# Mutating a nanobody against dynein axonemal light chain 1

Our target is dynein axonemal light chain 1 from Stramenopiles, possibly just one domain of it. The site is a set of strands and neighboring loops, where aromatic and aliphatic side chains mix with polar and charged ones.

Here is the target: MKKLRILSLGRNQIKKIEKLDDVSDTLEELWISYNVVATLDGLSGLTNLTTLYVSNNLIKSWDELDKLANLPKLRDVLFVGNPIYENMSKEEQRLNVLKRIPKVAKIDGDMVKQTERDAAMGQ

And here is our starting binder, a nanobody: QVQLVESGGGLVQAEGSLRLSCLVSGDIGDGNALGWYRQAPGKQREFVARIYLGIAIKYADSVRGRFTISKDNSKKTLYLQMGSLQPEDTAVYYCRLIWDSDYWGQGTQVTVSS

Here is the predicted structure of the unmutated complex.
Amino acid sequence: MKKLRILSLGRNQIKKIEKLDDVSDTLEELWISYNVVATLDGLSGLTNLTTLYVSNNLIKSWDELDKLANLPKLRDVLFVGNPIYENMSKEEQRLNVLKRIPKVAKIDGDMVKQTERDAAMGQ
Amino acid sequence: QVQLVESGGGLVQAEGSLRLSCLVSGDIGDGNALGWYRQAPGKQREFVARIYLGIAIKYADSVRGRFTISKDNSKKTLYLQMGSLQPEDTAVYYCRLIWDSDYWGQGTQVTVSS
Repeated sequence: MKKLRILSLGRNQIKKIEKLDDVSDTLEELWISYNVVATLDGLSGLTNLTTLYVSNNLIKSWDELDKLANLPKLRDVLFVGNPIYENMSKEEQRLNVLKRIPKVAKIDGDMVKQTERDAAMGQ
Repeated sequence: QVQLVESGGGLVQAEGSLRLSCLVSGDIGDGNALGWYRQAPGKQREFVARIYLGIAIKYADSVRGRFTISKDNSKKTLYLQMGSLQPEDTAVYYCRLIWDSDYWGQGTQVTVSS
């Protein structure tokens, strides 16, 4: 367990991300789509995390994404299917993600373009 | 019962192309990854490509730009389009499903001659 690189927890009715301390030094990918997660607490110790797939959960506030900004290696995220995206165009969704997680390279399956990074920085 | 059946392997000359298919029988739920792995003679099985939720795709560095993974949900089939094949791509290619358990197909032989 302590050498675990990928943790797949899809479709498990998980409300709260917790109890990851034992894998915090090795975990690179967390796949937790199709749960009932509303907050992104519990991730701060995952210093090797490159990939967070949390699509189809219950994330409603952009403040939750701010909690991910200090993850030094995070590059690939899925947020599609969360309430946070409601009433937004795809372009608006991607810009808001980039404003909160500037280092991300892939959002919802698509690579981030330089034009998008420029726009998120406020021009 | 989930079963994975690969097909499309064969003998091809260097620089050629093949398309591998993996038929997924049975009902699988959300939160799964489908992928391709390969094992050359005398080597450990290695990752080739995967697709998560039909959205997030990854490739091994050795195949990036030459191979394309895709999925046809209506046919319940995972594909691997392999282009610019080299003798080093010779291996048994396996389909893998990561879901509630770890499922593997029987494999299909790809042989690339010089």

Numbering runs sequentially along each chain, without an antibody scheme. Every structure and binding outcome here is a computational prediction, not a measurement. A script chooses the mutations, making each candidate from the best design so far, which we call the parent.

## p.Tyr52Asp/p.Leu53Ile/p.Ile55Pro

We begin in the binder's CDR2 loop. Tyr52 rests against the target's Trp31, Ser33, Tyr53 and Leu78. Binder Leu53 meets target Tyr34, and binder Ile55 grazes the patch around target Leu78.

Computed scoring places this candidate far below the parent, with no reliable binding geometry. Swapping a ring for a charge probably costs packing, and proline may distort the loop.

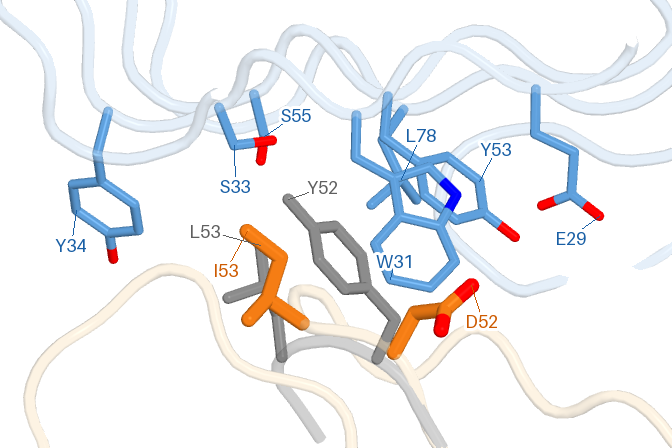
With old side chains gray, new ones orange and the target blue, p.Tyr52Asp/p.Leu53Ile is overlaid on the parent's pose near target Trp31, Tyr34 and Tyr53. Dashes in these pictures mark polar contacts in a single prediction; a bond that most other predictions lack is treated as absent in the text.

## p.Asp30Gly/p.Gly31Phe/p.Tyr52Ile

In CDR1, Asp30 forms a salt bridge with target Arg11 and leans on target Tyr34, which binder Gly31 only brushes. Both change, along with the binder's Tyr52.

Here is the call: predicted binding is sharply down. No convincing complex emerges. Isoleucine may be a poor substitute for a flat ring, or phenylalanine may crowd CDR1.

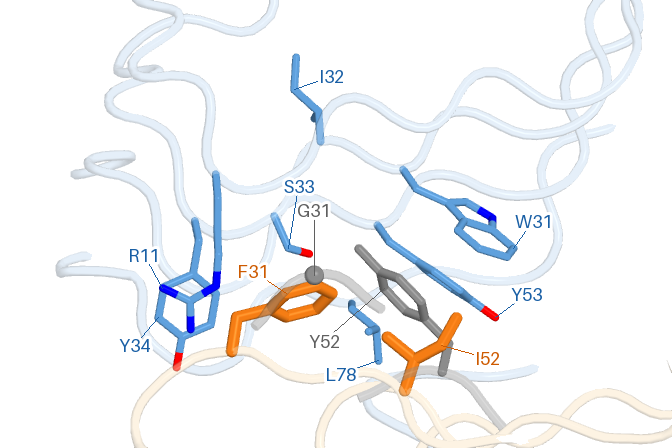
Here p.Gly31Phe/p.Tyr52Ile appears with target Arg11, Trp31 and Tyr34.

## p.Tyr52Phe/p.Ala56Leu

Now binder Tyr52 loses only its hydroxyl, while Ala56 grows. Both sit against the target's Tyr53 and Leu78.

Here's the takeaway: modelled binding deteriorates badly. The nanobody's placement becomes uncertain. The hydroxyl may matter, or leucine may be too long, and this pair cannot tell us which.

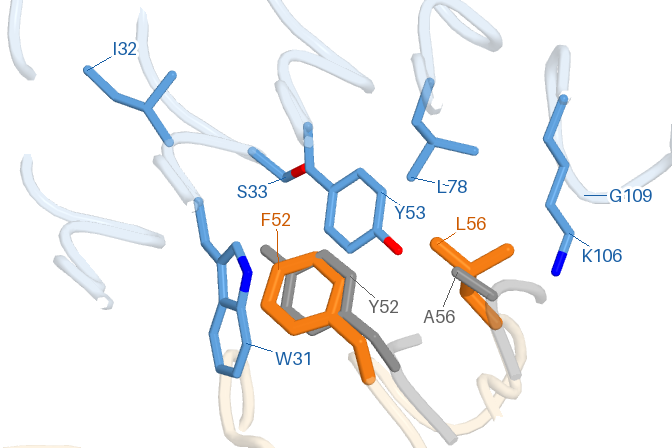
Target Trp31, Tyr53 and Leu78 accompany p.Tyr52Phe/p.Ala56Leu.

## p.Leu53Asn/p.Ile57Tyr

Binder Leu53 lies against target Tyr34, and binder Ile57 makes a backbone hydrogen bond to target Lys106.

The prediction places this pair about level with the parent, which we keep. Asn53 still meets target Tyr34 and adds a hydrogen bond to target Ser55. Tyr57 preserves the backbone bond, plausibly because that bond needs no particular side chain.

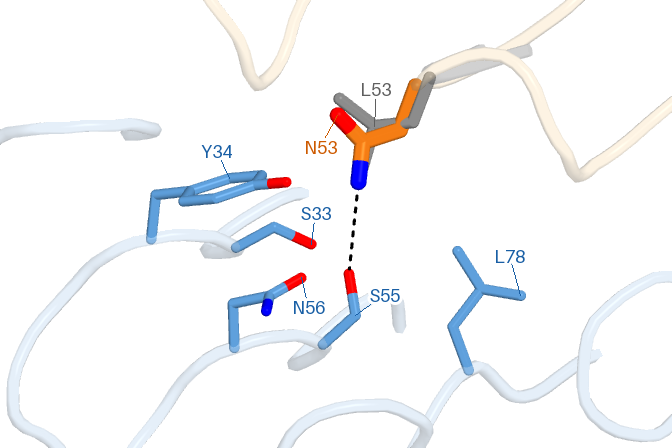
We see p.Leu53Asn beside target Tyr34 and Ser55.

## p.Arg50Asn/p.Tyr52Phe/p.Ile57Val

Arg50, in CDR2, pairs with target Glu29 and lies against target Trp31. It changes together with the binder's ring at Tyr52 and its backbone-bonded Ile57.

The call here: expected binding is far down. The model finds no dependable fit. Asparagine is short and neutral, so losing the salt bridge is one likely cause.

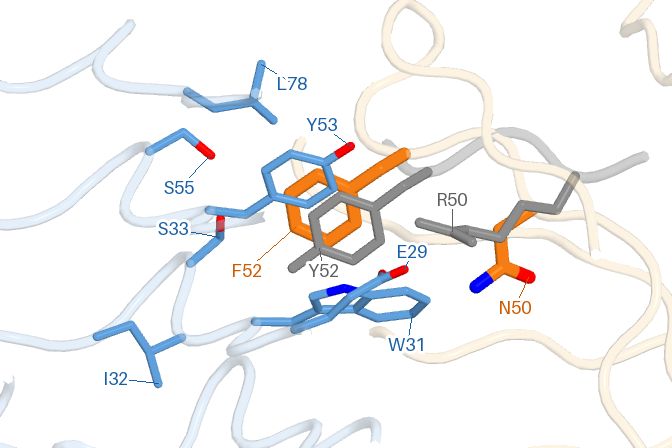
This view shows p.Arg50Asn/p.Tyr52Phe with target Glu29, Trp31 and Tyr53.

## p.Gly31Asp/p.Trp99Gly/p.Asp100Thr

Binder Gly31 only skims target Tyr34, while Trp99 and Asp100, in CDR3, make no lasting contact.

Our takeaway: predicted binding improves, and this candidate becomes the parent. Asp31 makes a backbone hydrogen bond to target Ser8 and nestles against target Gly10. Binder Gly99 and Thr100 lightly touch target Ser8. Elsewhere, binder Ile55 settles onto target Leu78, and binder Asp30 comes off target Tyr34. Removing a bulky, idle tryptophan may let the loops approach, though we cannot credit any single mutation.

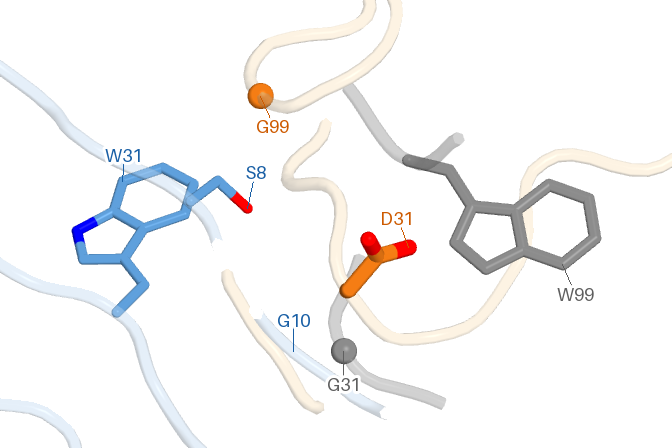
Target Ser8, Gly10 and Trp31 are drawn with p.Gly31Asp/p.Trp99Gly.

## p.Leu53Val/p.Ile55Arg

In our new parent, Leu53 has only glancing contacts around target Tyr34, while binder Ile55 rests on target Leu78.

Computed scoring puts this pair far below the parent, without a trustworthy bound arrangement. A long, charged arginine seems ill suited to a leucine contact, although valine may contribute.

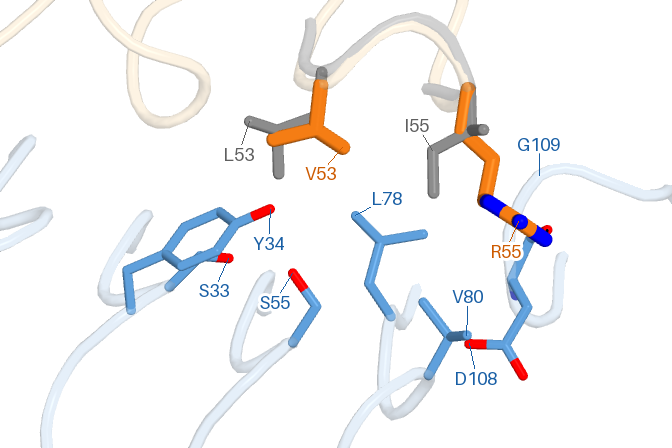
Here p.Leu53Val/p.Ile55Arg appears near target Tyr34, Leu78 and Val80.

## p.Ala33Asp/p.Tyr52Asn/p.Gly99Glu

These binder positions, one from each CDR, converge on target Trp31. The binder's Ala33 and Tyr52 press against it, and Gly99 grazes it.

Here is the call: modelled binding is steeply down. The complex is poorly defined. Surrounding a tryptophan with acids and an amide probably trades hydrophobic packing for groups that prefer water.

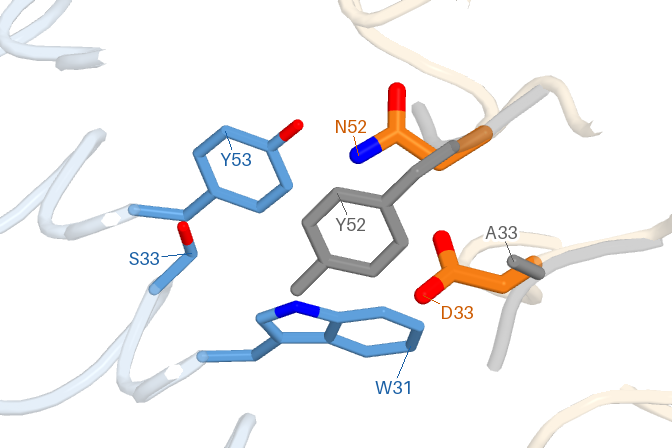
Overlaid on the parent's pose, p.Ala33Asp/p.Tyr52Asn is shown with target Trp31, Ser33 and Tyr53.

## p.Tyr52Glu/p.Leu53Ile/p.Thr100Val

Binder Tyr52 contacts the target's Trp31 and Tyr53, whereas binder Leu53 and Thr100 make only faint contact.

The takeaway: expected binding deteriorates greatly. No clear docking position emerges. Glutamate facing two aromatic rings is my main suspect, since the other changes are milder.

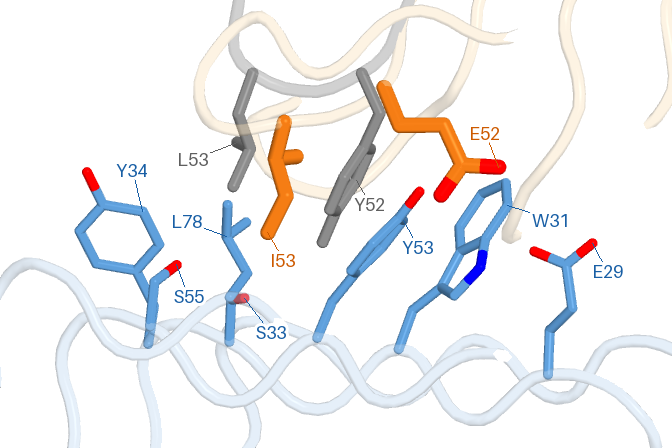
The parent's pose carries an overlay of p.Tyr52Glu/p.Leu53Ile near target Trp31, Tyr34 and Tyr53.

## p.Ala33Phe/p.Lys58Ser

Binder Ala33 tucks against target Trp31, and Lys58, in CDR2, forms a salt bridge with target Glu29.

The prediction ranks this candidate far beneath the parent and cannot place it reliably. Phenylalanine may overfill a space suited to a methyl group, while serine gives up the charge.

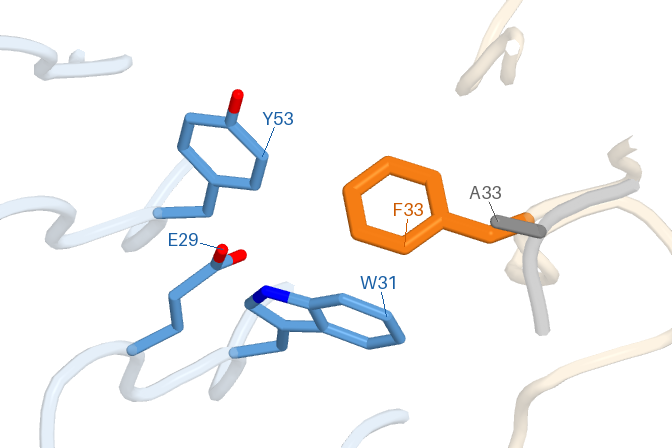
We see p.Ala33Phe with target Glu29, Trp31 and Tyr53.

## p.Arg50Asn/p.Ile55Asn/p.Thr100His

In this parent, Arg50 engages the target's Glu29 and Trp31 and hydrogen-bonds to its Tyr53. Binder Ile55 covers target Leu78, and binder Thr100 skims target Ser8.

Our call: predicted binding is far down, with no settled geometry. The asparagines probably replace neither arginine's reach and charge nor isoleucine's greasy surface. Histidine's part is unclear.

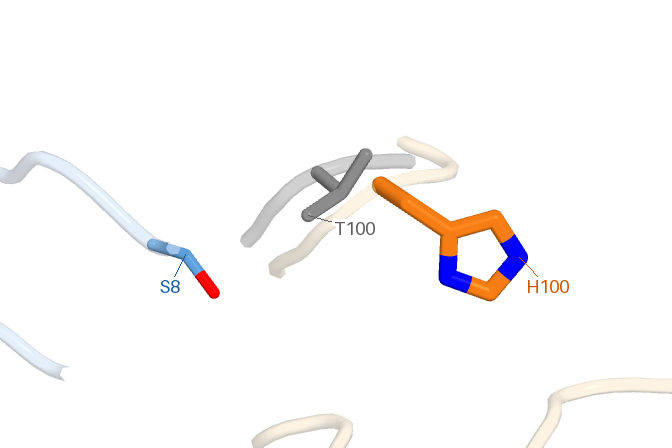
Laid onto the parent's pose, p.Thr100His appears beside target Ser8.

## p.Asp30Glu/p.Arg50Lys/p.Tyr52Asn

The binder's Asp30 and Arg50, paired with target Arg11 and Glu29 respectively, keep their charges. Binder Tyr52 gives up the ring that meets target Trp31 and Tyr53.

Here's the takeaway: computed binding deteriorates severely. No credible complex forms. Conserving charge may not conserve geometry, though the missing ring could be explanation enough.

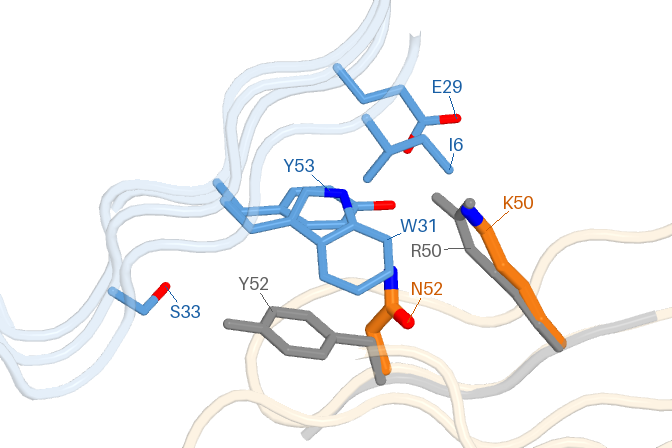
Target Glu29, Trp31 and Tyr53 frame p.Arg50Lys/p.Tyr52Asn, overlaid on the parent's pose.

## p.Asp30Gln/p.Ala56Leu/p.Lys58Gln

Here the binder's Asp30 and Lys58, salt-bridged to target Arg11 and Glu29, turn neutral. Binder Ala56, against target Tyr53, becomes leucine.

Modelled scoring leaves this candidate far below the parent, its orientation unresolved. Leucine at 56 again accompanies a large drop, suggesting crowding, but the lost charges may also count.

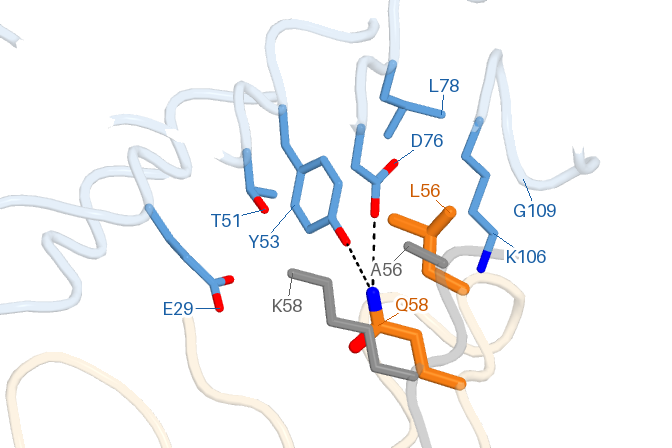
This view shows p.Ala56Leu/p.Lys58Gln with target Glu29, Tyr53 and Asp76.

## p.Tyr52Leu/p.Ala56Tyr/p.Thr100Ser

The binder's Tyr52 and Ala56 both touch target Tyr53, while binder Thr100 brushes target Ser8.

The call: expected binding is sharply down. The model offers no firm placement. A ring at 56 apparently cannot replace one at 52, and may itself get in the way.

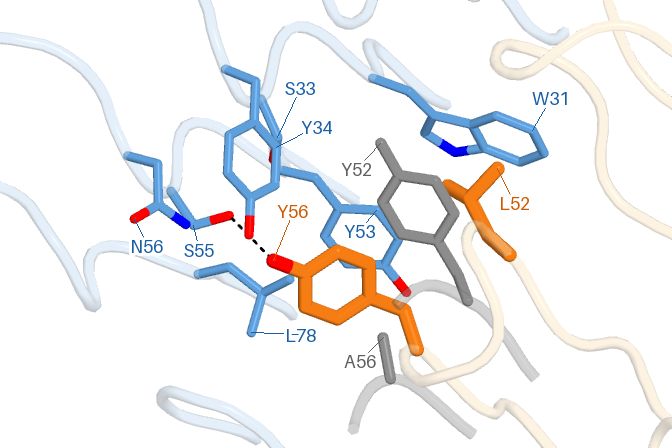
Here p.Tyr52Leu/p.Ala56Tyr appears with target Trp31, Tyr53 and Leu78.

## p.Arg50Ala/p.Ile57Val

This candidate trims binder Arg50, which reaches the target's Glu29, Trp31 and Tyr53, and binder Ile57, backbone-bonded to target Lys106.

The takeaway: predicted binding deteriorates greatly, and no dependable fit remains. Since position 57 accepts tyrosine in an earlier candidate, losing arginine is the likelier cause.

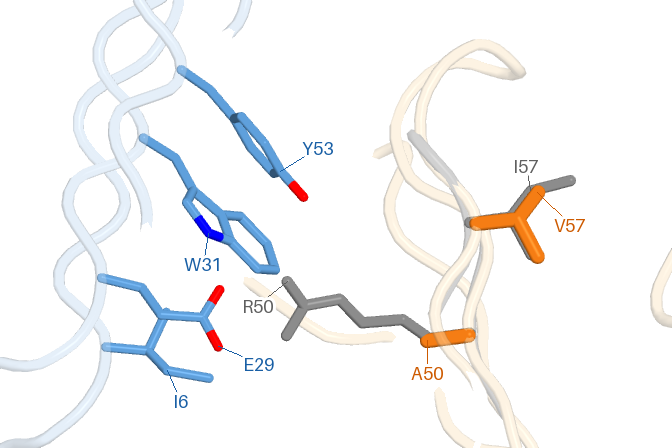
An overlay on the parent's pose shows p.Arg50Ala/p.Ile57Val with target Glu29, Trp31 and Tyr53.

## p.Asp30Gly/p.Asp31Gly

Back in CDR1, Asp30 pairs with target Arg11, and binder Asp31 meets the target's Ser8 and Gly10.

Computed scoring places the two glycines roughly level with the parent, which stays. Gly30 only skims target Arg11 and Tyr34, binder Gly31 keeps the backbone bond to target Ser8, and binder Ile55 loses its packing with target Leu78. The salt bridge looks dispensable, although one mutation could be offsetting the other.

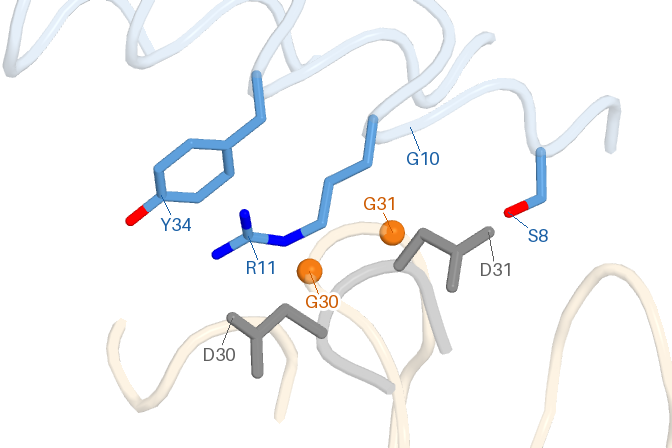
Target Ser8, Gly10 and Arg11 accompany p.Asp30Gly/p.Asp31Gly.

## p.Ala56Val/p.Thr100Gly

Binder Ala56 rests on target Tyr53, and binder Thr100 just reaches target Ser8.

Here is the call: modelled binding is up, and we have a new parent. Val56 keeps target Tyr53 and adds the target's Leu78 and Gly109, while binder Gly100 stays in light contact. Valine may fill spare room, or glycine may relax CDR3.

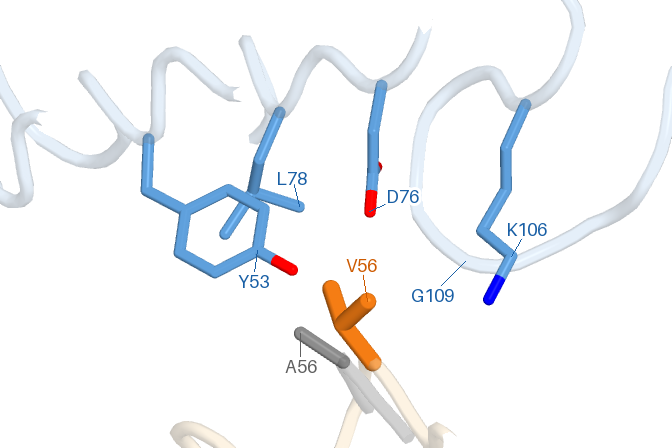
We see p.Ala56Val among target Tyr53, Leu78 and Gly109.

## p.Asp30Gly/p.Val56Ala

Binder Asp30 still pairs with target Arg11. It becomes glycine, while binder Val56, touching the target's Tyr53, Leu78 and Gly109, returns to alanine.

Our takeaway: predicted binding improves, and this becomes the parent. Gly30 merely grazes target Arg11, and binder Ala56 retains only target Tyr53. The binder's Tyr52 loses contacts with target Ser33 and Leu78, and binder Lys58 loses its bridge to target Glu29. But binder Asp31 gains hydrogen bonds to target Ser8 and the backbone of target Gly10. Perhaps a flexible neighbor lets that aspartate settle in, outweighing the losses.

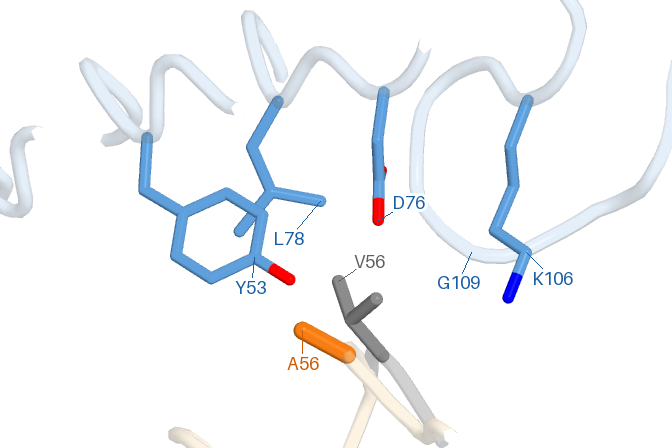
Here p.Val56Ala is drawn with target Tyr53, Leu78 and Gly109.

## p.Asp31Ser/p.Tyr52Val

Binder Asp31 now hydrogen-bonds to the target's Ser8 and the backbone of its Leu9 and Gly10. Binder Tyr52 lies against target Trp31 and Tyr53.

The prediction places this pair far below the parent. Val52 still touches both target rings, but Ser31 holds no steady contact. Binder Lys58 switches its salt bridge from target Asp76 to target Glu29. Losing the aspartate's hydrogen bonds is a plausible cause, though valine's smaller surface may matter too.

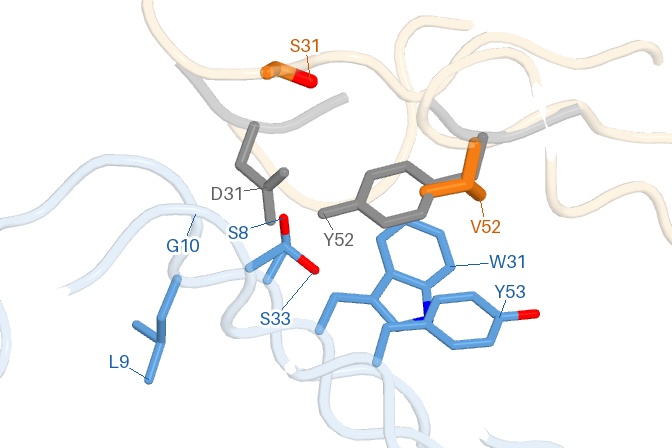
This view shows p.Asp31Ser/p.Tyr52Val with target Ser8, Gly10, Trp31 and Tyr53.

## p.Asp30Gly/p.Gly31Asp/p.Trp99Gly/p.Asp100Gly

These are the net mutations in our best design. Its modelled interface is confident, and it is predicted to bind far better than the start.

Here is its sequence: QVQLVESGGGLVQAEGSLRLSCLVSGDIGGDNALGWYRQAPGKQREFVARIYLGIAIKYADSVRGRFTISKDNSKKTLYLQMGSLQPEDTAVYYCRLIGGSDYWGQGTQVTVSS

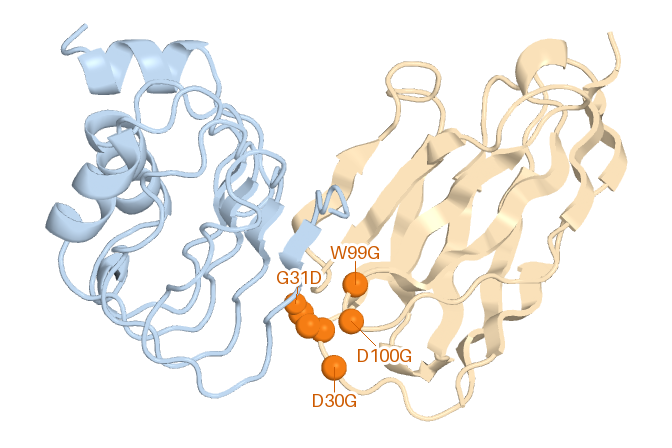
The whole final complex shows the target in pale blue and the binder in pale orange, with side chains that differ from the start as orange spheres.

So what does this target want? Around its Trp31 and Tyr53, the predictions favor a binder with a small Ala33, an aromatic Tyr52 and a long, positive Arg50 that also reaches target Glu29. Every candidate altering one of these falls far behind, though always with other mutations present.

Further along CDR2, they favor hydrophobic Ile55 against target Leu78, alanine or valine at binder position 56, and positive Lys58, which ends up with target Thr51 and Asp76. Binder position 53, beside target Tyr34, accepts leucine or asparagine. Position 57 bonds through its backbone and accepts isoleucine or tyrosine.

At the target's Ser8 to Gly10, they favor a hydrogen-bonding binder Asp31, with glycine before it and glycines at 99 and 100 in CDR3. The salt bridge to target Arg11 appears optional. What the predictions suggest avoiding in the binder is bulk at 33 or 56, proline or polar residues at 55, and acids facing the target's aromatic center.